The target is the EfeO-type cupredoxin-like domain-containing protein from an Acidobacteriota bacterium.

Target sequence: MLIAFAVQSASAQLRVIEVLADKDSRYKIAGENRPEITVKAGEPVLLRLTARKGKSWNRDGSIHGFSLLRAKDRSKVLGWDLLLRPGTQEFQMTAPAEPGEYVVVCTVVCSEDHEGMNMKFVVLPQS

Starting minibinder sequence: QDMSEEERERIRRALRSLSLDEIVELFLRRHRRMFPGYSEEEVMRQFGVSRREFEEARRSGSRELVEERILEQPALARILYREAERR

Modelled complex:
């Protein structure tokens, strides 16, 4: 109830970030040859993630992952470890508070090349 | 994306030549450089087994369930097969 209310009242006002987790084990952003996400520290965002099934997937129905790691030591960012099912899912997130470079990775073995499924994620200072 | 029965049996035979702990170690060794926090819990998720199922297989030696769950995932099965052959 509380979560549903917050989603209904807040989602229309958030910056929407659309990403395709595609069947070829790649993240894609429309109009970008080299997909990359840039946000401000602490920025509230709505991730609109569309996943297409590839060559393999987990038994629980997840077909790709969307997990945020700190680039310098690849430690996990708490709360940013998402499992994607076929179709479009929306997640209301808060950008990390610490500025710097991060990387989005796929923790699902979605293909033999899933280790190459990653995308740059940059957190800018709030200014 | 489907494996032939011949490939499936070839991979099954290779996996049976290893202990369950050795199979887990092949997976972790491959993936921890890129995902240092990759845990045994995440391995169980990738193998498509619950914690209870995994521990039962490890303890009892009755590992047919874990093997079939791996073989149902062609990319995972092929990755493990290649790692097993490198030994």
């Amino acid at each position: 109830m509380l979560i549903a209310f917050a989603v209904q009242s807040a989602s229309a006002q958030l910056r929407v970030i659309e990403v395709l987790a595609d069947k070829d084990s790649r993240y894609k952003i429309a109009g970008e040859n080299r997909p990359e996400i840039t946000v401000k520290a602490g920025e509230p965002v709505l991730l609109r993630l569309t996943a297409r099934k590839g060559k393999s997937w987990n038994r629980d129905g997840s077909i790709h992952g969307f997990s945020l790691l700190r680039a310098k030591d690849r430690s996990k960012v708490l709360g940013w470890d998402l499992l994607l099912r076929p179709g479009t899912q929306e997640f209301q997130m808060t950008a990390p508070a610490e500025p710097g470079e991060y990387v989005v990775v796929c923790t699902v073995v979605c293909s033999e090349d899933h280790e190459g499924m990653n995308m740059k994620f940059v957190v800018l200072p709030q200014s | 994306q489907d494996m032939s029965e011949e490939e499936r049996e070839r991979i099954r035979r290779a996996l049976r030549s290893l202990s369950l702990d050795e199979i887990v170690e092949l997976f972790l060794r491959r993936h921890r450089r890129m995902f240092p926090g990759y845990s045994e819990e995440e391995v169980m998720r990738q193998f498509g087994v619950s914690r209870r199922e995994f521990e039962e297989a490890r303890r009892s030696g009755s590992r047919e369930l874990v093997e079939e769950r791996i073989l149902e995932q062609p990319a995972l099965a092929r990755i493990l097969y290649r790692e097993a052959e490198r030994r």

All structures and effects on binding described here are computed, so they are best read as plausible estimates and not as measurements.

## Positions 38 and 76

What happens when the binder's tyrosine 38 changes to leucine and its leucine 76 to glutamate? The modelled interaction gets much weaker, and the starting design remains the parent. Tyr38, in a loop, originally hydrogen-bonds to the backbone of target Thr107, while Leu76 in helix 6 grazes target Ser56 and Val109. The variant cannot be placed reliably on the target. Losing the hydroxyl or putting a charge near a valine could each be costly.

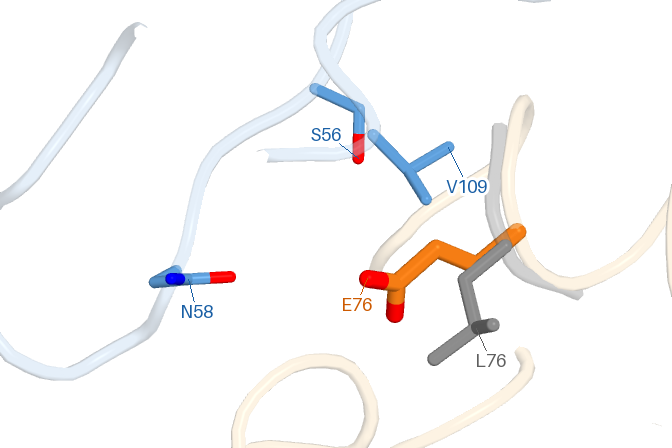
Binder leucine 76 to glutamate, with the old side chain in gray, the new one in orange, and target Ser56, Asn58 and Val109 in blue. In every panel, a dashed line is a polar contact in that particular model; the text counts only contacts that most of the models share.

## Position 74

Does changing proline 74 to aspartate, in helix 6, make a difference? Predicted binding stays about the same, so the parent is kept. Pro74 only brushes target Ser56, and Asp74 finds no lasting partner. Elsewhere, binder Arg45 and Gln46 gain hydrogen bonds to the target backbone around Trp57 and Arg59, with no evident net benefit.

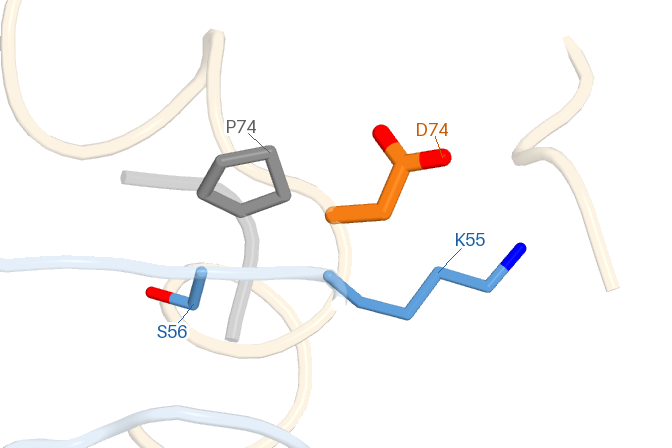
Binder proline 74 to aspartate, shown with target Lys55 and Ser56.

## Positions 69 and 73

How does the binder fare with arginine 69 to tyrosine and glutamine 73 to asparagine? The modelled interaction is essentially unchanged, and neither substitution is carried forward. In helix 5, Tyr69 replaces a positive charge close to target Arg59 with a hydrogen bond to it. In the nearby loop, Asn73 turns glancing contacts into hydrogen bonds with target Ser56 and the Trp57 backbone. Both look favorable, so the contacts do not explain the flat result.

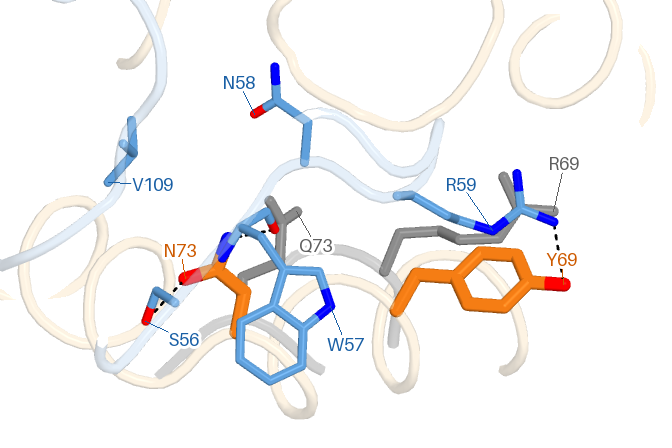
Binder arginine 69 to tyrosine and glutamine 73 to asparagine, with target Ser56, Trp57, Asn58 and Arg59.

## Position 30

What follows from changing arginine 30 to glutamine in helix 2? This variant is predicted to bind about as tightly as the parent, which stays. Arg30 forms a salt bridge with target Glu115, whereas Gln30 rests against the same residue and hydrogen-bonds to it. A neutral donor seems able to stand in for the charge.

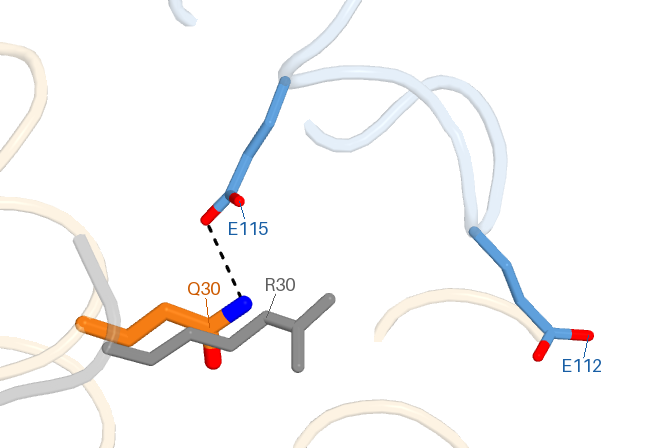
Binder arginine 30 to glutamine, beside target Glu112 and Glu115.

## Position 31

And one residue along, what does histidine 31 to glutamine do? The modelled interaction gets stronger, and this variant becomes the parent. His31 hydrogen-bonds to target His114, but Gln31 bonds to the backbone of target Thr107, and binder Phe35 now settles against His114. The flexible amide may reach a backbone group that the rigid ring cannot, while letting its neighbor fit more closely.

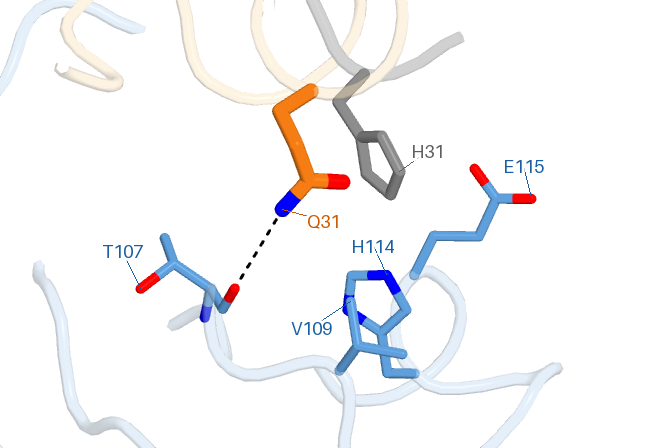
Binder histidine 31 to glutamine, among target Thr107, Val109, His114 and Glu115.

## Positions 31 and 46

What if glutamine 31 to leucine is combined with glutamine 46 to glutamate? The variant is predicted to bind more weakly and is set aside. Leu31 has no polar side-chain atoms to hold the target's Thr107 backbone, and binder Phe35 loses touch with target His114. In helix 3, Glu46 keeps the bond to the target's Val109 backbone and adds one to Asn58. That makes position 31 the likelier cause, although the two effects are not separated.

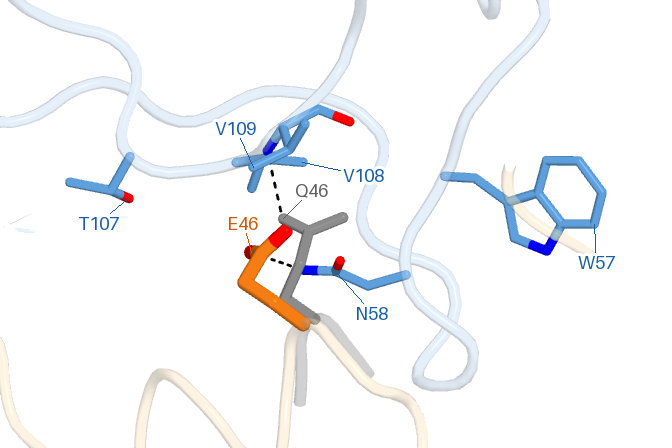
Binder glutamine 46 to glutamate, with target Asn58, Val108 and Val109.

## Positions 46 and 73

How do glutamine 46 to isoleucine and glutamine 73 to isoleucine work together? Predicted binding becomes far weaker, so the parent stands. Ile46 lies against target Val108 and Val109 but gives up the hydrogen bond to the Val109 backbone. Ile73, like Gln73, merely skims target Ser56 and Trp57. Binder Gln31 also loses its bond to target Thr107. Despite its valines, this target loop appears to need polar partners for its backbone.

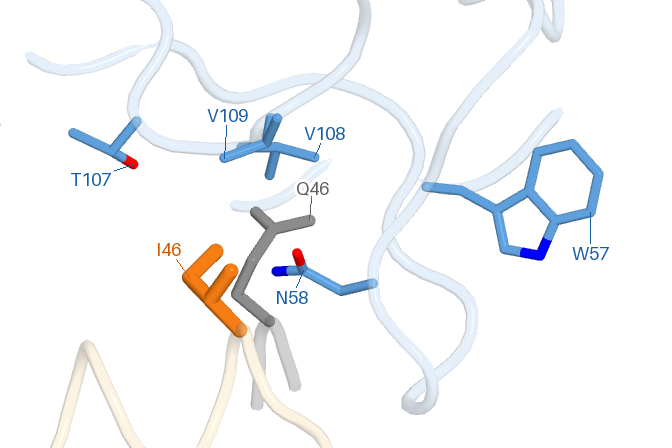
Binder glutamine 46 to isoleucine, next to target Thr107, Val108 and Val109.

## Position 38

What is the effect of tyrosine 38 to isoleucine on its own? The modelled interaction gets weaker, and the substitution is dropped. In the parent, Tyr38 leans on target Thr107, while the shorter, branched Ile38 makes no consistent contact. Binder Gln31 loses its bond to Thr107 as well, and binder Phe35 parts from target His114. The tyrosine ring may therefore help position the residues around it.

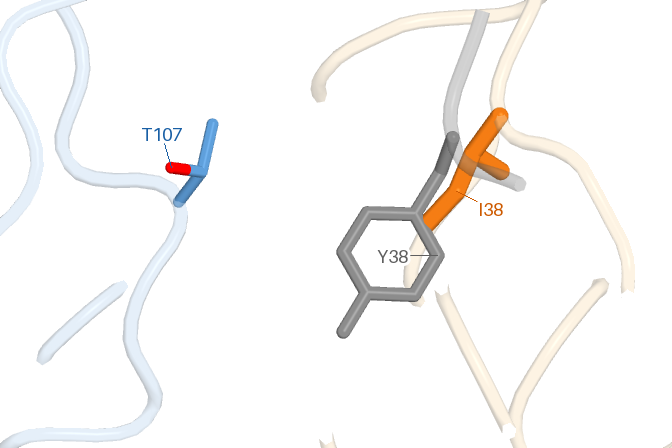
Binder tyrosine 38 to isoleucine, shown with target Thr107.

## Positions 37 and 60

What comes of two loop substitutions, glycine 37 to aspartate and serine 60 to glycine? The variant is predicted to bind more tightly, and both pass into the new parent. Gly37 hardly reaches target Lys76, whereas Asp37 sits against it and hydrogen-bonds to its backbone. A negative charge also plausibly suits the surroundings of a lysine. Position 60 has no stable target contact before or after, so the visible gain is at 37, but an indirect effect of Gly60 cannot be excluded.

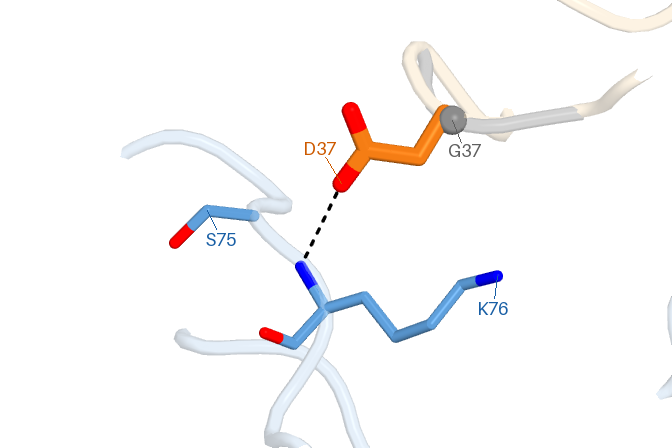
Binder glycine 37 to aspartate, beside target Ser75 and Lys76.

## Positions 33 and 78

Where do arginine 33 to glutamate and arginine 78 to glutamine lead? To a much weaker modelled interaction, and neither is kept. In helix 6, Gln78 still touches target Glu112 but lacks the salt bridge that Arg78 makes. Position 33 in helix 2 holds no regular contact in either form, and binder Gln31 loses its bond to target Thr107. Both substitutions make the binder more negative, which probably sits poorly with the target's Glu112 and Glu115.

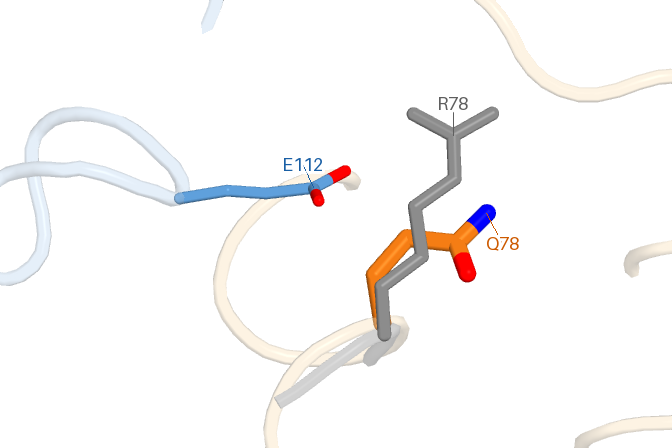
Binder arginine 78 to glutamine, opposite target Glu112.

## Position 34

How does methionine 34 to serine, in helix 2, affect the design? Predicted binding tightens, and the variant takes over as parent. Met34 simply rests on target Glu115. Ser34 keeps that contact, adds a hydrogen bond to it, and uses its own backbone to bond with target Arg74. Nearby, binder Gln31 gains a bond to target His114, and binder Arg30 and Phe35 close in on Glu115. A small hydroxyl likely suits this carboxylate better than a long nonpolar chain does.

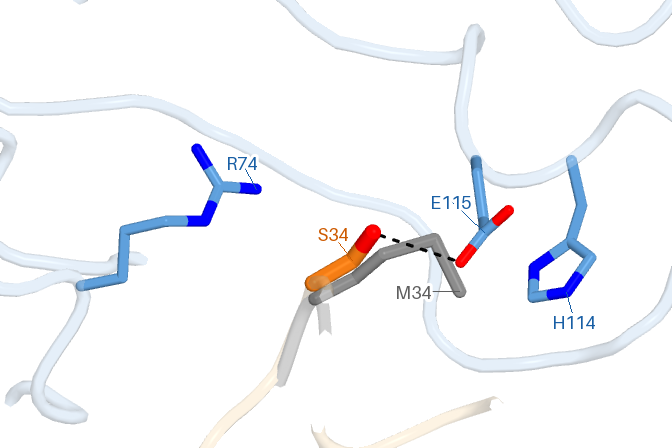
Binder methionine 34 to serine, with target Arg74, His114 and Glu115.

## Position 35

In the adjoining loop, what about phenylalanine 35 to methionine? The modelled interaction holds about level, and the parent keeps Phe35. The ring touches target Val105, Thr107, His114 and Glu115, while Met35 retains only Val105 and Thr107. Binder Gln31 also loses its hydrogen bonds. Nonpolar cover over Val105 and Thr107 may be the main job here, though the contacts leave it unclear why the losses cost so little.

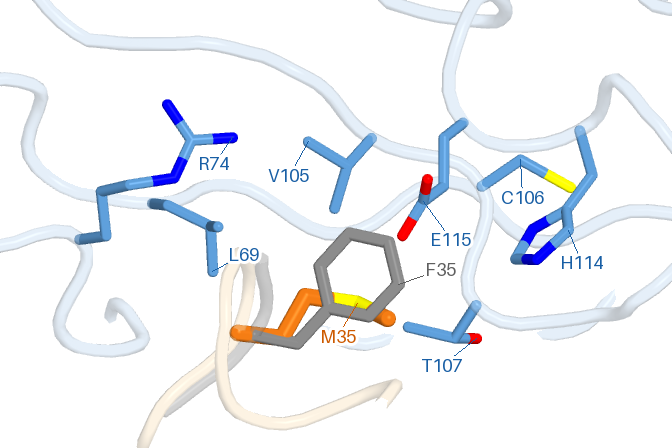
Binder phenylalanine 35 to methionine, among target Val105, Thr107, His114 and Glu115.

## Position 36

What does the same loop make of proline 36 to leucine? There is no clear change in predicted binding, and the substitution is not adopted. Pro36 lies against target Arg74, whereas Leu36 meets target Val105 and Glu115, and binder Phe35 picks up Arg74. Binder Arg30 and Gln31 both change hydrogen-bond partners. The region seems to rearrange, with gains and losses roughly cancelling.

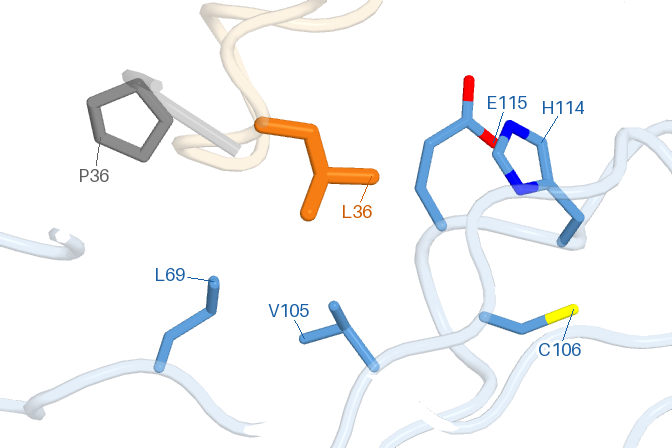
Binder proline 36 to leucine, with the old binder laid onto the new pose, near target Val105, His114 and Glu115.

## Positions 73 and 76

What results from pairing glutamine 73 to asparagine with leucine 76 to tyrosine? The variant is predicted to bind far more weakly and is discarded. Asn73 again hydrogen-bonds to target Ser56 and the Trp57 backbone, and Tyr76 presses on target Val109, which Leu76 only grazes. However, binder Ile79 loses Val109, and binder Gln46 loses its bond to target Asn58. Since Asn73 is tolerated in an earlier pairing, crowding by the tyrosine is a reasonable but unproven explanation.

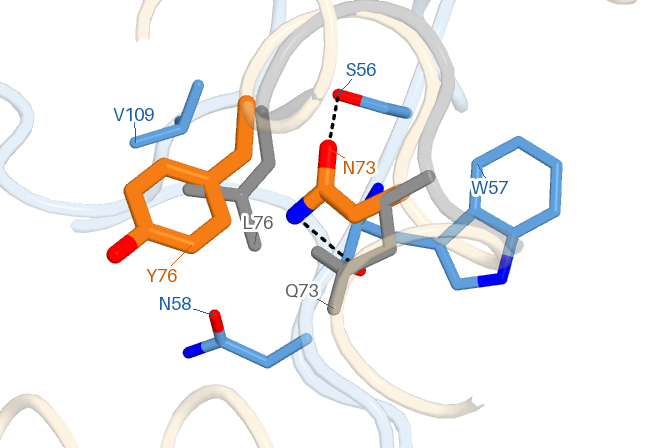
Binder glutamine 73 to asparagine and leucine 76 to tyrosine, with target Ser56, Trp57, Asn58 and Val109.

## Position 30 again

How does helix 2 respond to arginine 30 to leucine? The modelled interaction weakens, so Arg30 stays. In this parent, the arginine hydrogen-bonds to target His114 and forms a salt bridge with target Glu115. Leu30 can do neither and scarcely meets Glu115. Taken with the earlier tolerance of glutamine, this suggests that hydrogen bonding matters more here than charge itself.

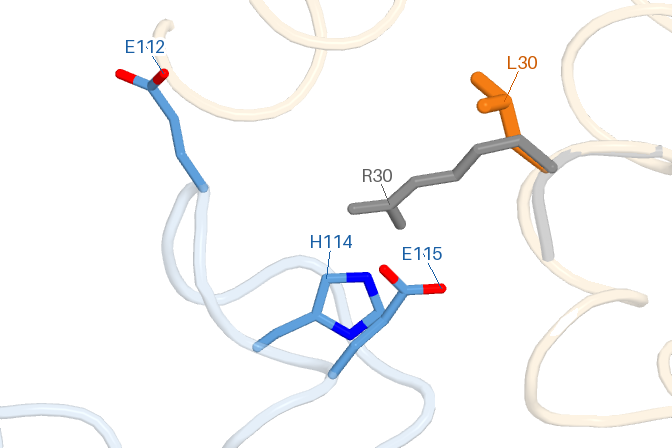
Binder arginine 30 to leucine, beside target Glu112, His114 and Glu115.

## Position 31 again

What happens with glutamine 31 to serine? Predicted binding falls sharply, and the parent is retained. Gln31 links the target's Thr107 backbone with His114, but Ser31 holds on to neither. Binder Phe35 also shifts from target Val105 and His114 toward Leu69 and Lys76. Serine is polar but presumably too short, so this position seems to need reach as well as hydrogen bonding.

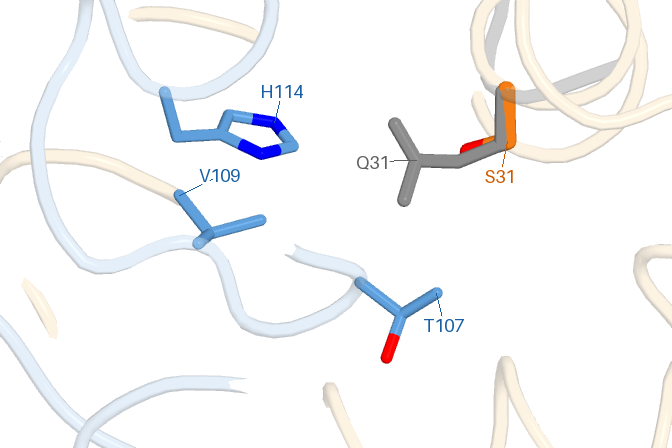
Binder glutamine 31 to serine, shown with target Thr107, Val109 and His114.

## The resulting design

The best design overall carries histidine 31 to glutamine, methionine 34 to serine, glycine 37 to aspartate and serine 60 to glycine. It is predicted to bind much more tightly than the starting design, and its interface is modelled with confidence.

Final sequence: QDMSEEERERIRRALRSLSLDEIVELFLRRQRRSFPDYSEEEVMRQFGVSRREFEEARRGGSRELVEERILEQPALARILYREAERR

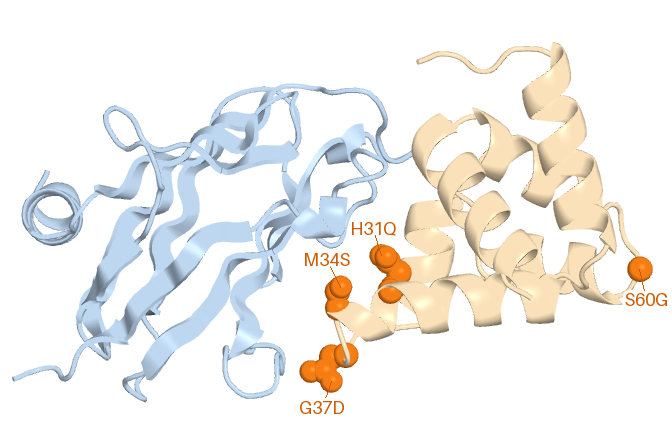
The whole final complex, with the target in pale blue, the binder in pale orange and the side chains that differ from the start as orange spheres.

## What this target wants from a binder

The predictions favor polar side chains long enough to reach the backbone of the target loop from Thr107 to Val109. Glutamine does best among the residues tried at binder position 31, and Gln46 plays a similar part. Around them, binder Phe27 and Ile79 cover target Val109, and binder Tyr38 rests on target Thr107. Binder position 35 accepts either phenylalanine or methionine over target Val105.

Target Glu115 is best served by hydrogen-bond donors: arginine or glutamine at binder position 30, and a small serine at 34. Binder Arg78 and Arg82 offer positive charge to target Glu112. Binder Asp37, introduced together with Gly60, joins binder Glu42 in facing target Lys76.

The predictions disfavor leucine at binder position 30, serine at 31 and isoleucine at 38. Paired substitutions also argue, less directly, against nonpolar residues at 31 or 46, glutamate or tyrosine at 76, and removing the positive charges at 33 and 78 together. Added contacts alone do not ensure tighter predicted binding, so each substitution is best judged along with what its neighbors gain or lose.